The target is KWG Leptospira, from Moraxella, possibly just one domain of it: MKIRISLNGEWRQLKKDGKYGVINKTGKVLIPFEYDSYLFPIAKGIFMIEVNGKYGAISDDGRVLIPIQYDFISEFYHDVAKVELNGETFYIDKQGNRLP

The starting binder is a 123-residue nanobody: QVQLVETGGGLVQAGGSLRLSCVASGGTFSSLKMGWFRQAPGKERDFVAGIFIKHDYTYYQDSVKGRFTISRDNAKNTVYLQMNSLKPEDTAVYYCKATPESRSWESDEYVVWGRGTLVTVSS

Predicted structure:
């Protein structure tokens, strides 16, 4: 079992039966063990998810905030992330809304 | 077939620096996502840093953020890991990993690993 712990100890990422998930420091499941790839934190409480080379984002409350559809997603900087979809690069907010 | 060769490992005192290199050959460098992983004695291989070559986007494990920098030189088909402020806990064999950008990062079928380069950080 591979364990990763956040810098402040707020969460731990585990791999169980080949799937990654996230628990809090008391053992509560924040993100279900459903993902084949490591869930990189890309903002406070938000993790990058990847399925078959497509990217999205999931909240630490277990809800997918940004659908798994992008060919690339950066981490959020000042609440803005860079994404690529079908060769087009643009920016989105934390709710997945395209920005100018 | 992509091949990866790591160099730059060695013995260094705590607080020191090393620069690792990973040369990729036999494929299209600009379409790769690449990263560095490390395996300490008796432990599983662990992620260190990654880069989407096309997007020039980098990301890091928290324990190395601010100390390590991943970068690339497209002309040399090379990815680097600059390791500063080294600690004994950074002692490991460091492996370069590559996979096509369009494939799953964790897919064994499309993942290529280098042979590894040993980094030893003495106290």
């Amino acid at each position: 079992m591979k364990i990763r712990i956040s810098l402040n100890g707020e969460w731990r990422q585990l791999k169980k039966d080949g799937k990654y998930g996230v628990i809090n420091k008391t053992g509560k499941v924040l993100i279900p063990f459903e993902y084949d790839s490591y869930l990189f934190p890309i903002a406070k409480g938000i993790f990058m998810i990847e399925v078959n080379g497509k990217y999205g984002a999931i909240s630490d409350d277990g809800r997918v905030l940004i659908p798994i559809q992008y060919d690339f997603i950066s981490e959020f900087y000042h609440d803005v992330a860079k994404v690529e979809l079908n060769g087009e690069t643009f920016y989105i907010d934390k709710q997945g809304n395209r920005l100018p | 077939q992509v091949q990866l060769v790591e160099t730059g490992g060695g013995l260094v005192q705590a607080g020191g620096s090393l620069r690792l290199s990973c040369v990729a050959s036999g494929g299209t460098f600009s379409s790769l996502k690449m990263g560095w992983f490390r395996q300490a004695p008796g432990k599983e291989r662990d992620f260190v840093a990654g880069i989407f070559i096309k997007h020039d986007y980098t990301y890091y494990q928290d324990s190395v953020k601010g100390r390590f920098t991943i970068s690339r030189d497209n002309a040399k088909n090379t990815v680097y890991l600059q390791m500063n402020s080294l600690k004994p806990e950074d002692t490991a064999v460091y492996y370069c990993k590559a996979t096509p950008e369009s494939r799953s990062w964790e897919s064994d079928e499309y993942v290529v690993w280098g042979r590894g380069t040993l980094v030893t950080v003495s106290s």

The site combines strands and loops. The target offers hydrophobic and aromatic side chains (Y38, F40, M48, Y55, F72), acids (D36, E50, E75, E84) and a few bases (K2, R4, K15). The nanobody meets it with all three CDRs and some framework. Numbering is sequential along each chain, with no antibody scheme applied. All structures and binding outcomes here are predictions from modeled complexes, not measurements.

Step 1 changes F to L at position 52, K to T at 54 and Y to H at 59 in CDR2, plus R to Q at 103 in CDR3. The predicted interaction loses strength against the starting design, which remains the running best. Originally, binder F52 rests on target Y55 and F72, binder K54 pairs with target E84, and binder Y59 covers target F40. The variant cannot be placed reliably, so lost packing and charge pairing are only a plausible explanation.

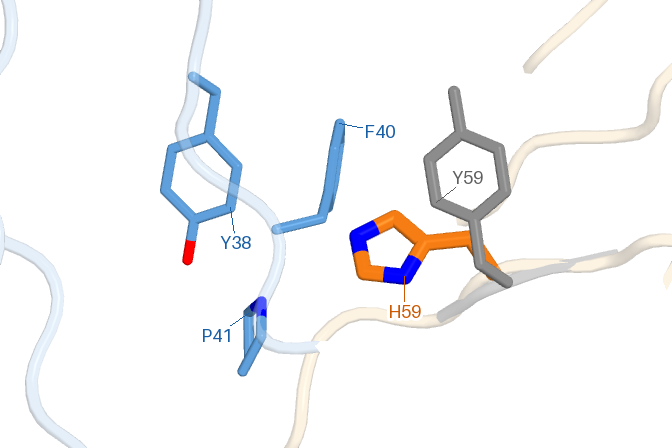
Y to H at 59, overlaid on the earlier pose, with the old side chain gray, the new one orange and target Y38, F40 and P41 blue. Here and below, any dashes link polar atoms that lie close in one sampled model; only those that persist from model to model count as bonds in the text.

Step 2 tries K to H at position 54, H to I at 55, S to Y at 104 and W to H at 105. These are predicted to render the binder far less potent at binding. The original K54 and H55 both engage target E84, while S104 in CDR3 hydrogen-bonds to target E50. Replacing these polar side chains may be costly, but no dependable complex emerges to show it.

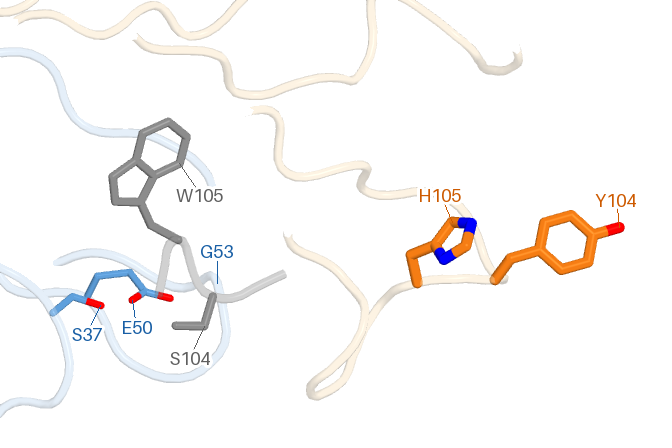
S to Y at 104 and W to H at 105, overlaid on the earlier pose near target S37, E50 and G53.

Step 3 makes F to V at position 52, K to N at 54, E to I at 101 and S to N at 104. With these in place, the binder is predicted to outperform the running best, and replaces it. In CDR3, E101 sits near the like charge of target E84, whereas I101 lies against target F72. Trading repulsion for hydrophobic contact probably helps, though it is not tested alone. Binder N104 hydrogen-bonds to target S37, binder V52 retains contact with target F72, and position 54 gives up its salt bridge.

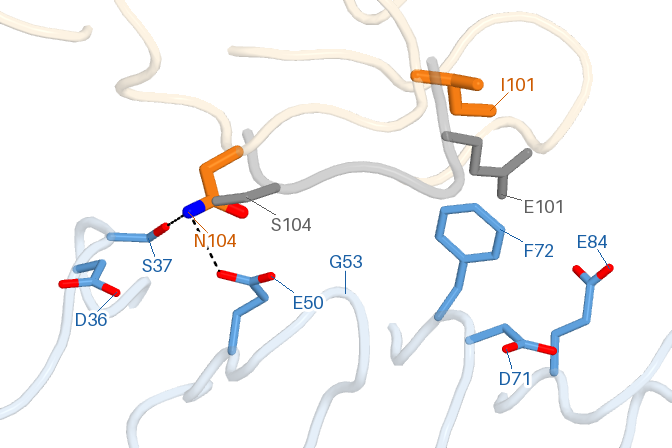
S to N at 104 and E to I at 101, with target S37, E50, F72 and E84.

Step 4 is W to F at position 105, in CDR3. This variant is expected to bind much less avidly than the running best. The tryptophan leans on target F40, and a smaller ring may not fill that space, although the variant's placement is uncertain.

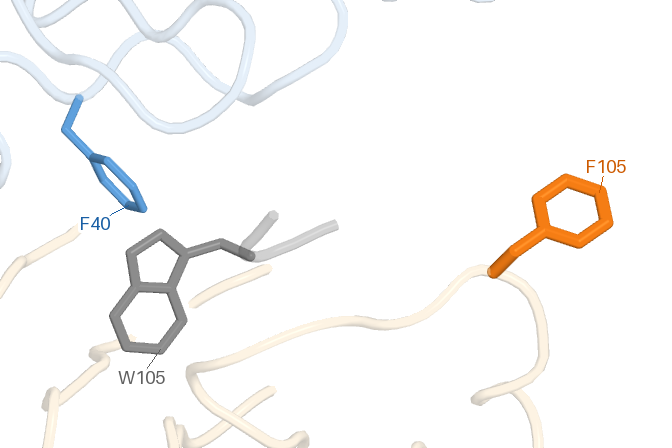
W to F at 105, overlaid on the earlier pose beside target F40.

Step 5 is S to G at position 107, also in CDR3. If it is made, binding is predicted to be poorer. The serine has no lasting target contact and the variant has no clear binding mode, so contacts do not explain this.

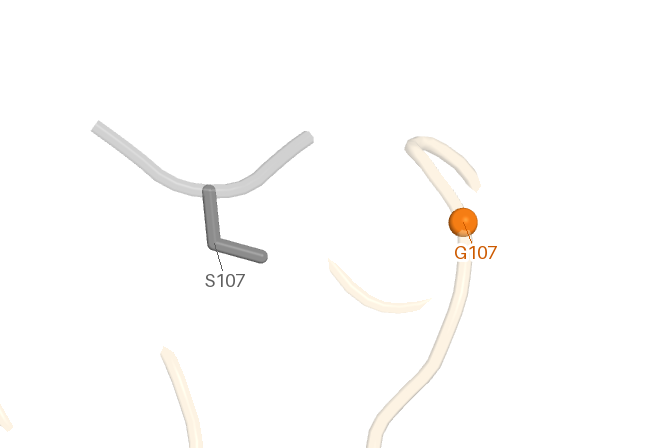
S to G at 107 on the earlier pose, with no target residue near enough to draw.

Step 6 is E to W at position 106. Here the call is that predicted binding is up, and the substitution is kept. The glutamate forms salt bridges with target K2 and R4 and a hydrogen bond with target Y20. The tryptophan instead nestles against target Y38, F40, M48 and E50, while its backbone bonds to the target's Y38 backbone and to E50. Binder D108 also gains a salt bridge to target K15. Burying a large ring apparently outweighs losing the old ion pairs and some framework contacts.

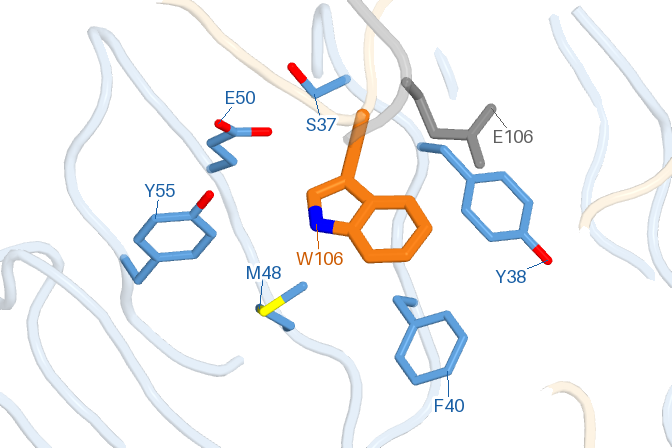
E to W at 106, with the old binder laid onto the new pose, among target Y38, F40, M48 and E50.

Step 7 combines V to D at position 52, N to K at 54, S to N at 102 and W to F at 105. The modeled interaction gains strength, giving a new running best. Binder K54 recovers its salt bridge to target E84, a plausible contributor, while D52 and N102 only graze the target. Unlike in step 4, position 105 now engages through its backbone, bonding to target E50, which may be why phenylalanine is acceptable here.

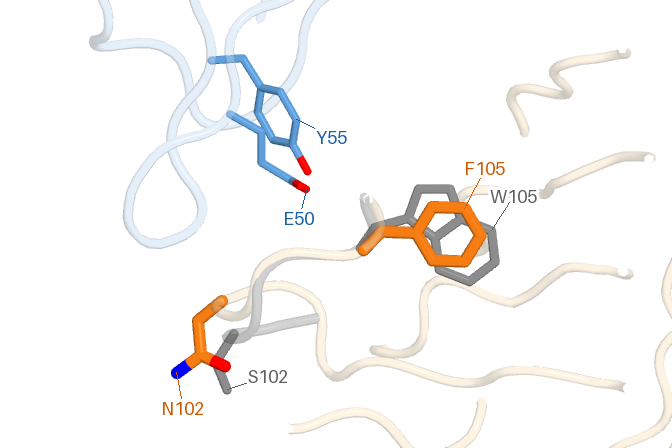
W to F at 105 and S to N at 102, with target E50 and Y55.

Step 8 is H to L at position 55, in CDR2. It is predicted to leave the binder far less potent. The histidine lies against target F72 and E84 and hydrogen-bonds to the latter. No reliable pose results, but leucine's inability to make that bond is a likely cause.

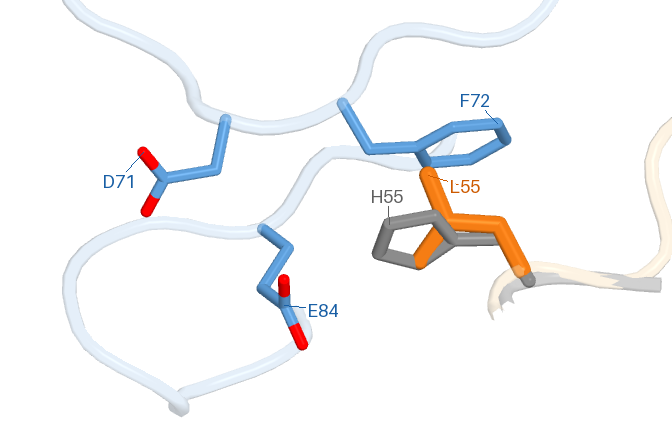
H to L at 55, overlaid on the earlier pose near target D71, F72 and E84.

Step 9 brings Y to E at position 57, N to D at 104, F to Q at 105 and D to Q at 108. The modeled binder badly underperforms the running best. Its placement is unresolved, but binder Y57 normally bonds to target E75 and binder N104 sits on target E50, so acids there could be repelled. Neutral Q108 also cannot keep the salt bridge to target K15.

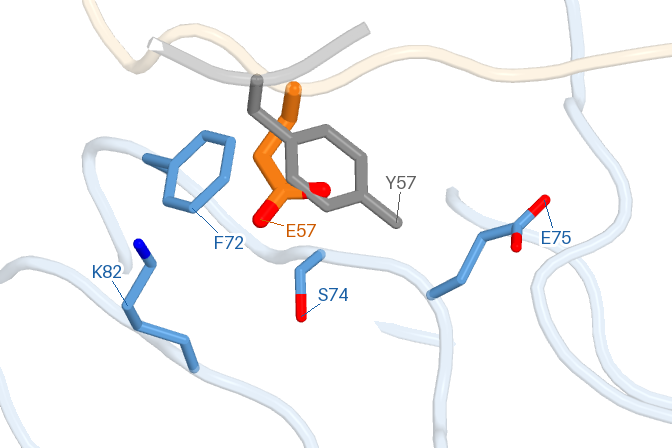
Y to E at 57, with target F72, S74, E75 and K82.

Step 10 changes Y to N at position 57, N to G at 102, R to K at 103 and D to E at 108. The variant is expected to bind far less avidly. Binder N57 still reaches target F72 but loses the tyrosine's contacts with target S74 and E75. Binder E108 keeps its charge yet loses target K15 and Y20, suggesting that length matters too. Other polar contacts, from binder K33 and N104, also disappear.

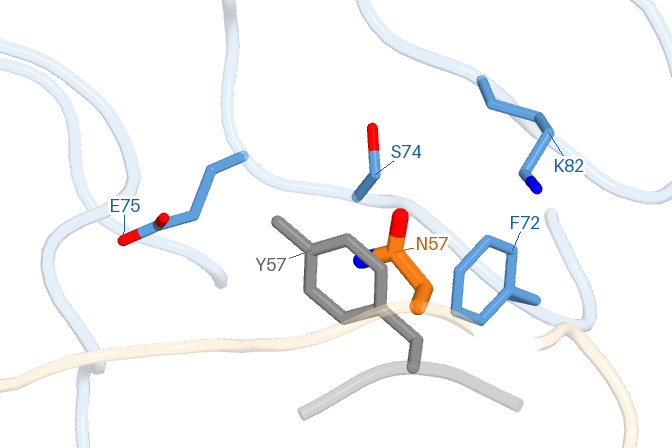
Y to N at 57, with target F72, S74, E75 and K82.

Step 11 stays within CDR3: R to F at position 103, F to L at 105, S to T at 107 and D to Q at 108. With these made, predicted binding is much poorer. Binder D108's pairing with target K15 is again sacrificed, while the original R103 and S107 hardly touch the target. Without a trustworthy complex, that salt bridge is only a suspect.

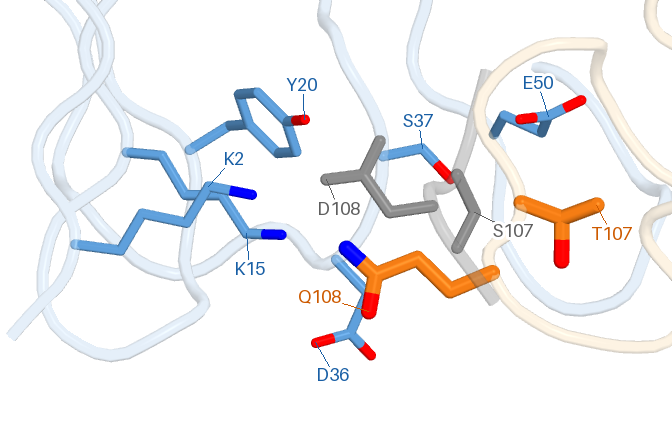
D to Q at 108 and S to T at 107, overlaid on the earlier pose near target K15, Y20, D36 and S37.

Step 12 makes D to F at position 52, N to S at 104, F to W at 105 and W to D at 106. Computed binding is sharply down. The first three restore starting residues, while D106 replaces the large ring with an acid beside target D36. The binder shifts and loses its salt bridge to target K15. Lost packing plus repulsion is a reasonable reading.

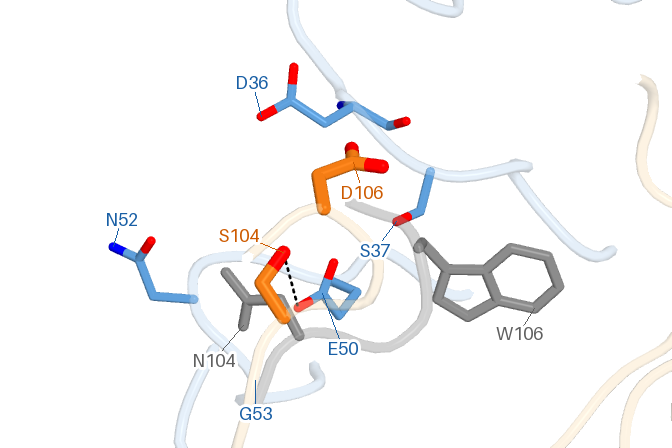
W to D at 106 and N to S at 104, with the old binder laid onto the new pose, near target D36, S37 and E50.

Step 13 tries K to M at position 33, D to L at 52, F to R at 105 and S to D at 107. The predicted interaction loses a great deal of strength. In the running best, K33 of CDR1 pairs with target E50 and hydrogen-bonds to target Y55, roles methionine cannot fill. Binder D107 might also be repelled by target D36 and E50, though the variant's geometry is undetermined.

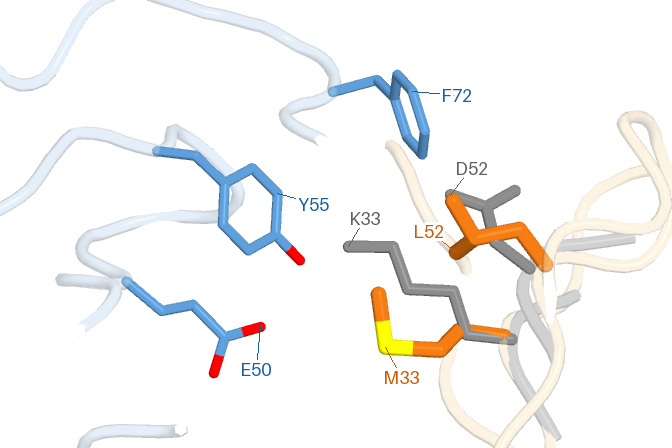
K to M at 33 and D to L at 52, overlaid on the earlier pose near target E50, Y55 and F72.

Step 14 is Y to D at position 59. This is expected to make the binder far less potent. The tyrosine covers target F40 and M48 and hydrogen-bonds to the backbone of target I73. The variant finds no convincing fit, presumably because a short, charged side chain suits that hydrophobic surface poorly.

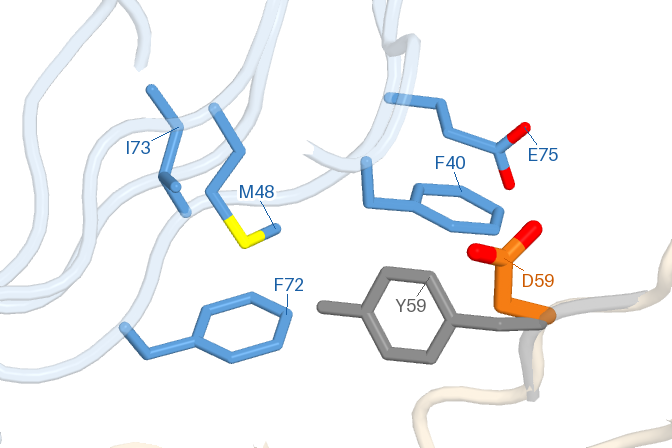
Y to D at 59, overlaid on the earlier pose near target F40, M48 and I73.

Step 15 pairs N to S at position 102 with S to L at 107. The binder is predicted to underperform the running best. Leucine adds contact with target D36 and S37, but binder N104 trades its bonds to the target's N52 and G53 backbone for bonds to S37 and E50, and binder K33 loses its salt bridge. The extra bulk may disturb the loop's seating.

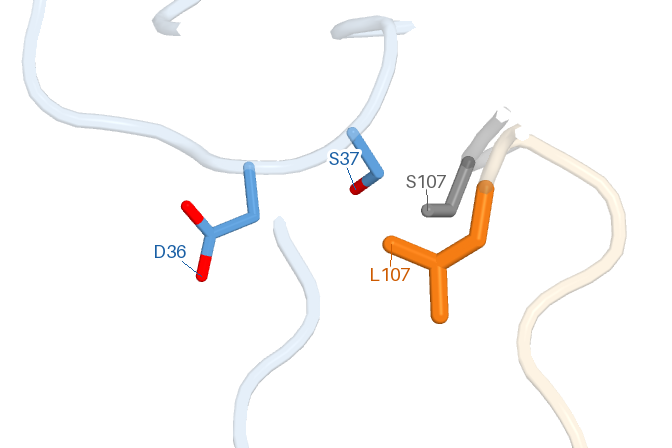
S to L at 107, with target D36 and S37.

Step 16 pairs Y to T at position 59 with R to Q at 103. The variant is expected to bind much less avidly. Binder R103 only brushes the target, so suspicion falls on threonine being too short to cover target F40 and M48. There is no reliable pose to confirm that.

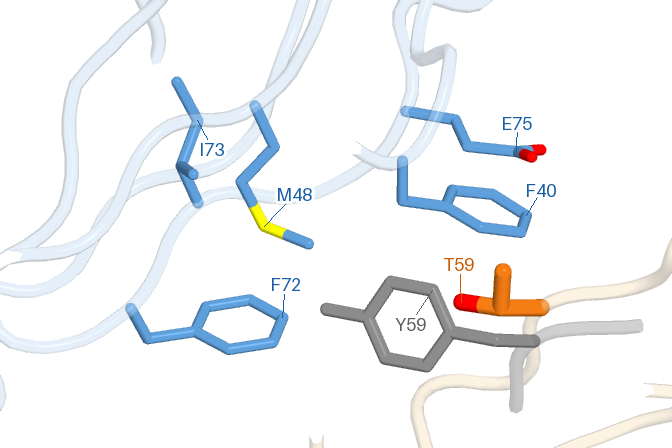
Y to T at 59, with target F40, M48 and I73.

Step 17 makes T to V at position 99 and S to G at 107. Binding is predicted to be better, and both carry forward. The G107 backbone hydrogen-bonds to target S37, and framework K65 gains a salt bridge to target E75. Position 99 has no steady target contact either way. The contrast with step 5 could reflect the loop's altered contacts since W106 arrived, or an indirect effect of V99.

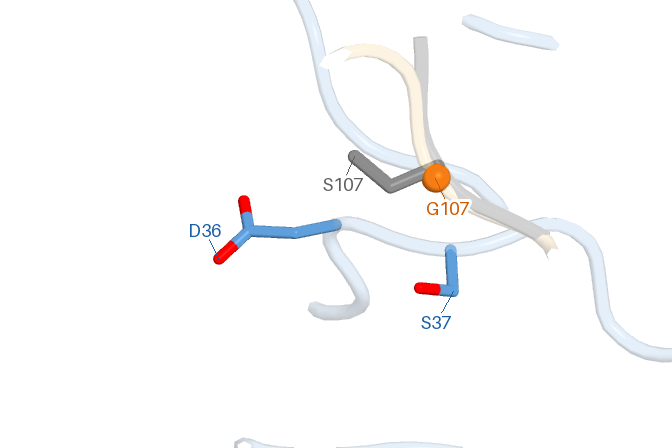
S to G at 107, with target D36 and S37.

Step 18 changes D to S at position 52, Y to F at 57, T to K at 58 and W to S at 106. Predicted binding is far down. Serine cannot reproduce the tryptophan's spread over target Y38, F40 and M48, and binder F57 lacks the hydroxyl that probably bonds to target E75. Both explanations are inferred, since the variant has no settled pose.

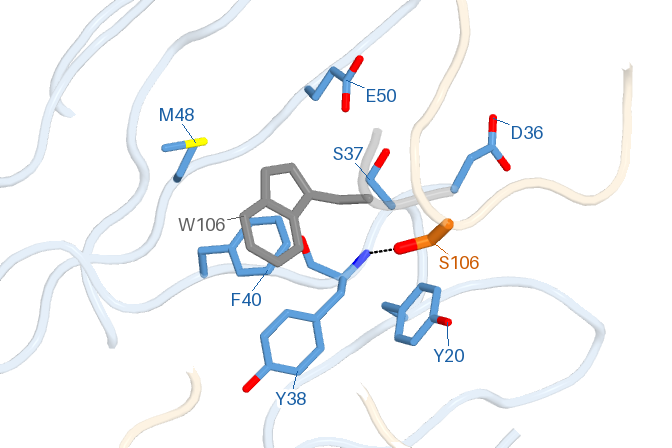
W to S at 106, with target Y38, F40, M48 and E50.

The overall best is the step 17 design, predicted to bind far better than the start: QVQLVETGGGLVQAGGSLRLSCVASGGTFSSLKMGWFRQAPGKERDFVAGIDIKHDYTYYQDSVKGRFTISRDNAKNTVYLQMNSLKPEDTAVYYCKAVPINRNFWGDEYVVWGRGTLVTVSS

Its net substitutions are F to D at 52, T to V at 99, E to I at 101, S to N at 102, S to N at 104, W to F at 105, E to W at 106 and S to G at 107.

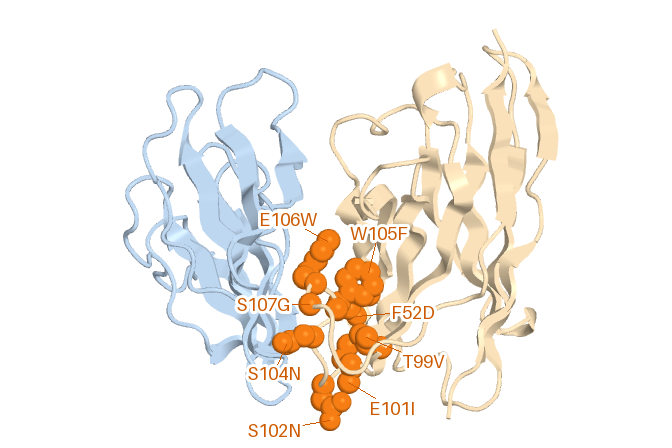
The final complex, with the target pale blue, the binder pale orange and side chains that differ from the start as orange spheres.

For this target, the predictions favor aromatic residues that both pack and hydrogen-bond. Single substitutions give the clearest support for binder W106 over target Y38, F40 and M48, binder Y59 on target F40 and M48, and binder H55 at target F72 and E84. Combined substitutions suggest keeping binder Y57 against target F72 and E75, and N104 near the target's N52 and G53 backbone. They also point to complementary charges: binder K54 for target E84, binder K33 near target E50 and Y55, and binder D108 for target K15.

The predictions disfavor shrinking the aromatics at 57, 59 and 106, removing the hydrogen bond at 55, and, less certainly, placing acids beside the target's acids or adding bulk at 107. Phenylalanine at 105 and glycine at 107 fit the final loop although each loses alone in an earlier one, so judge them together with their neighbors.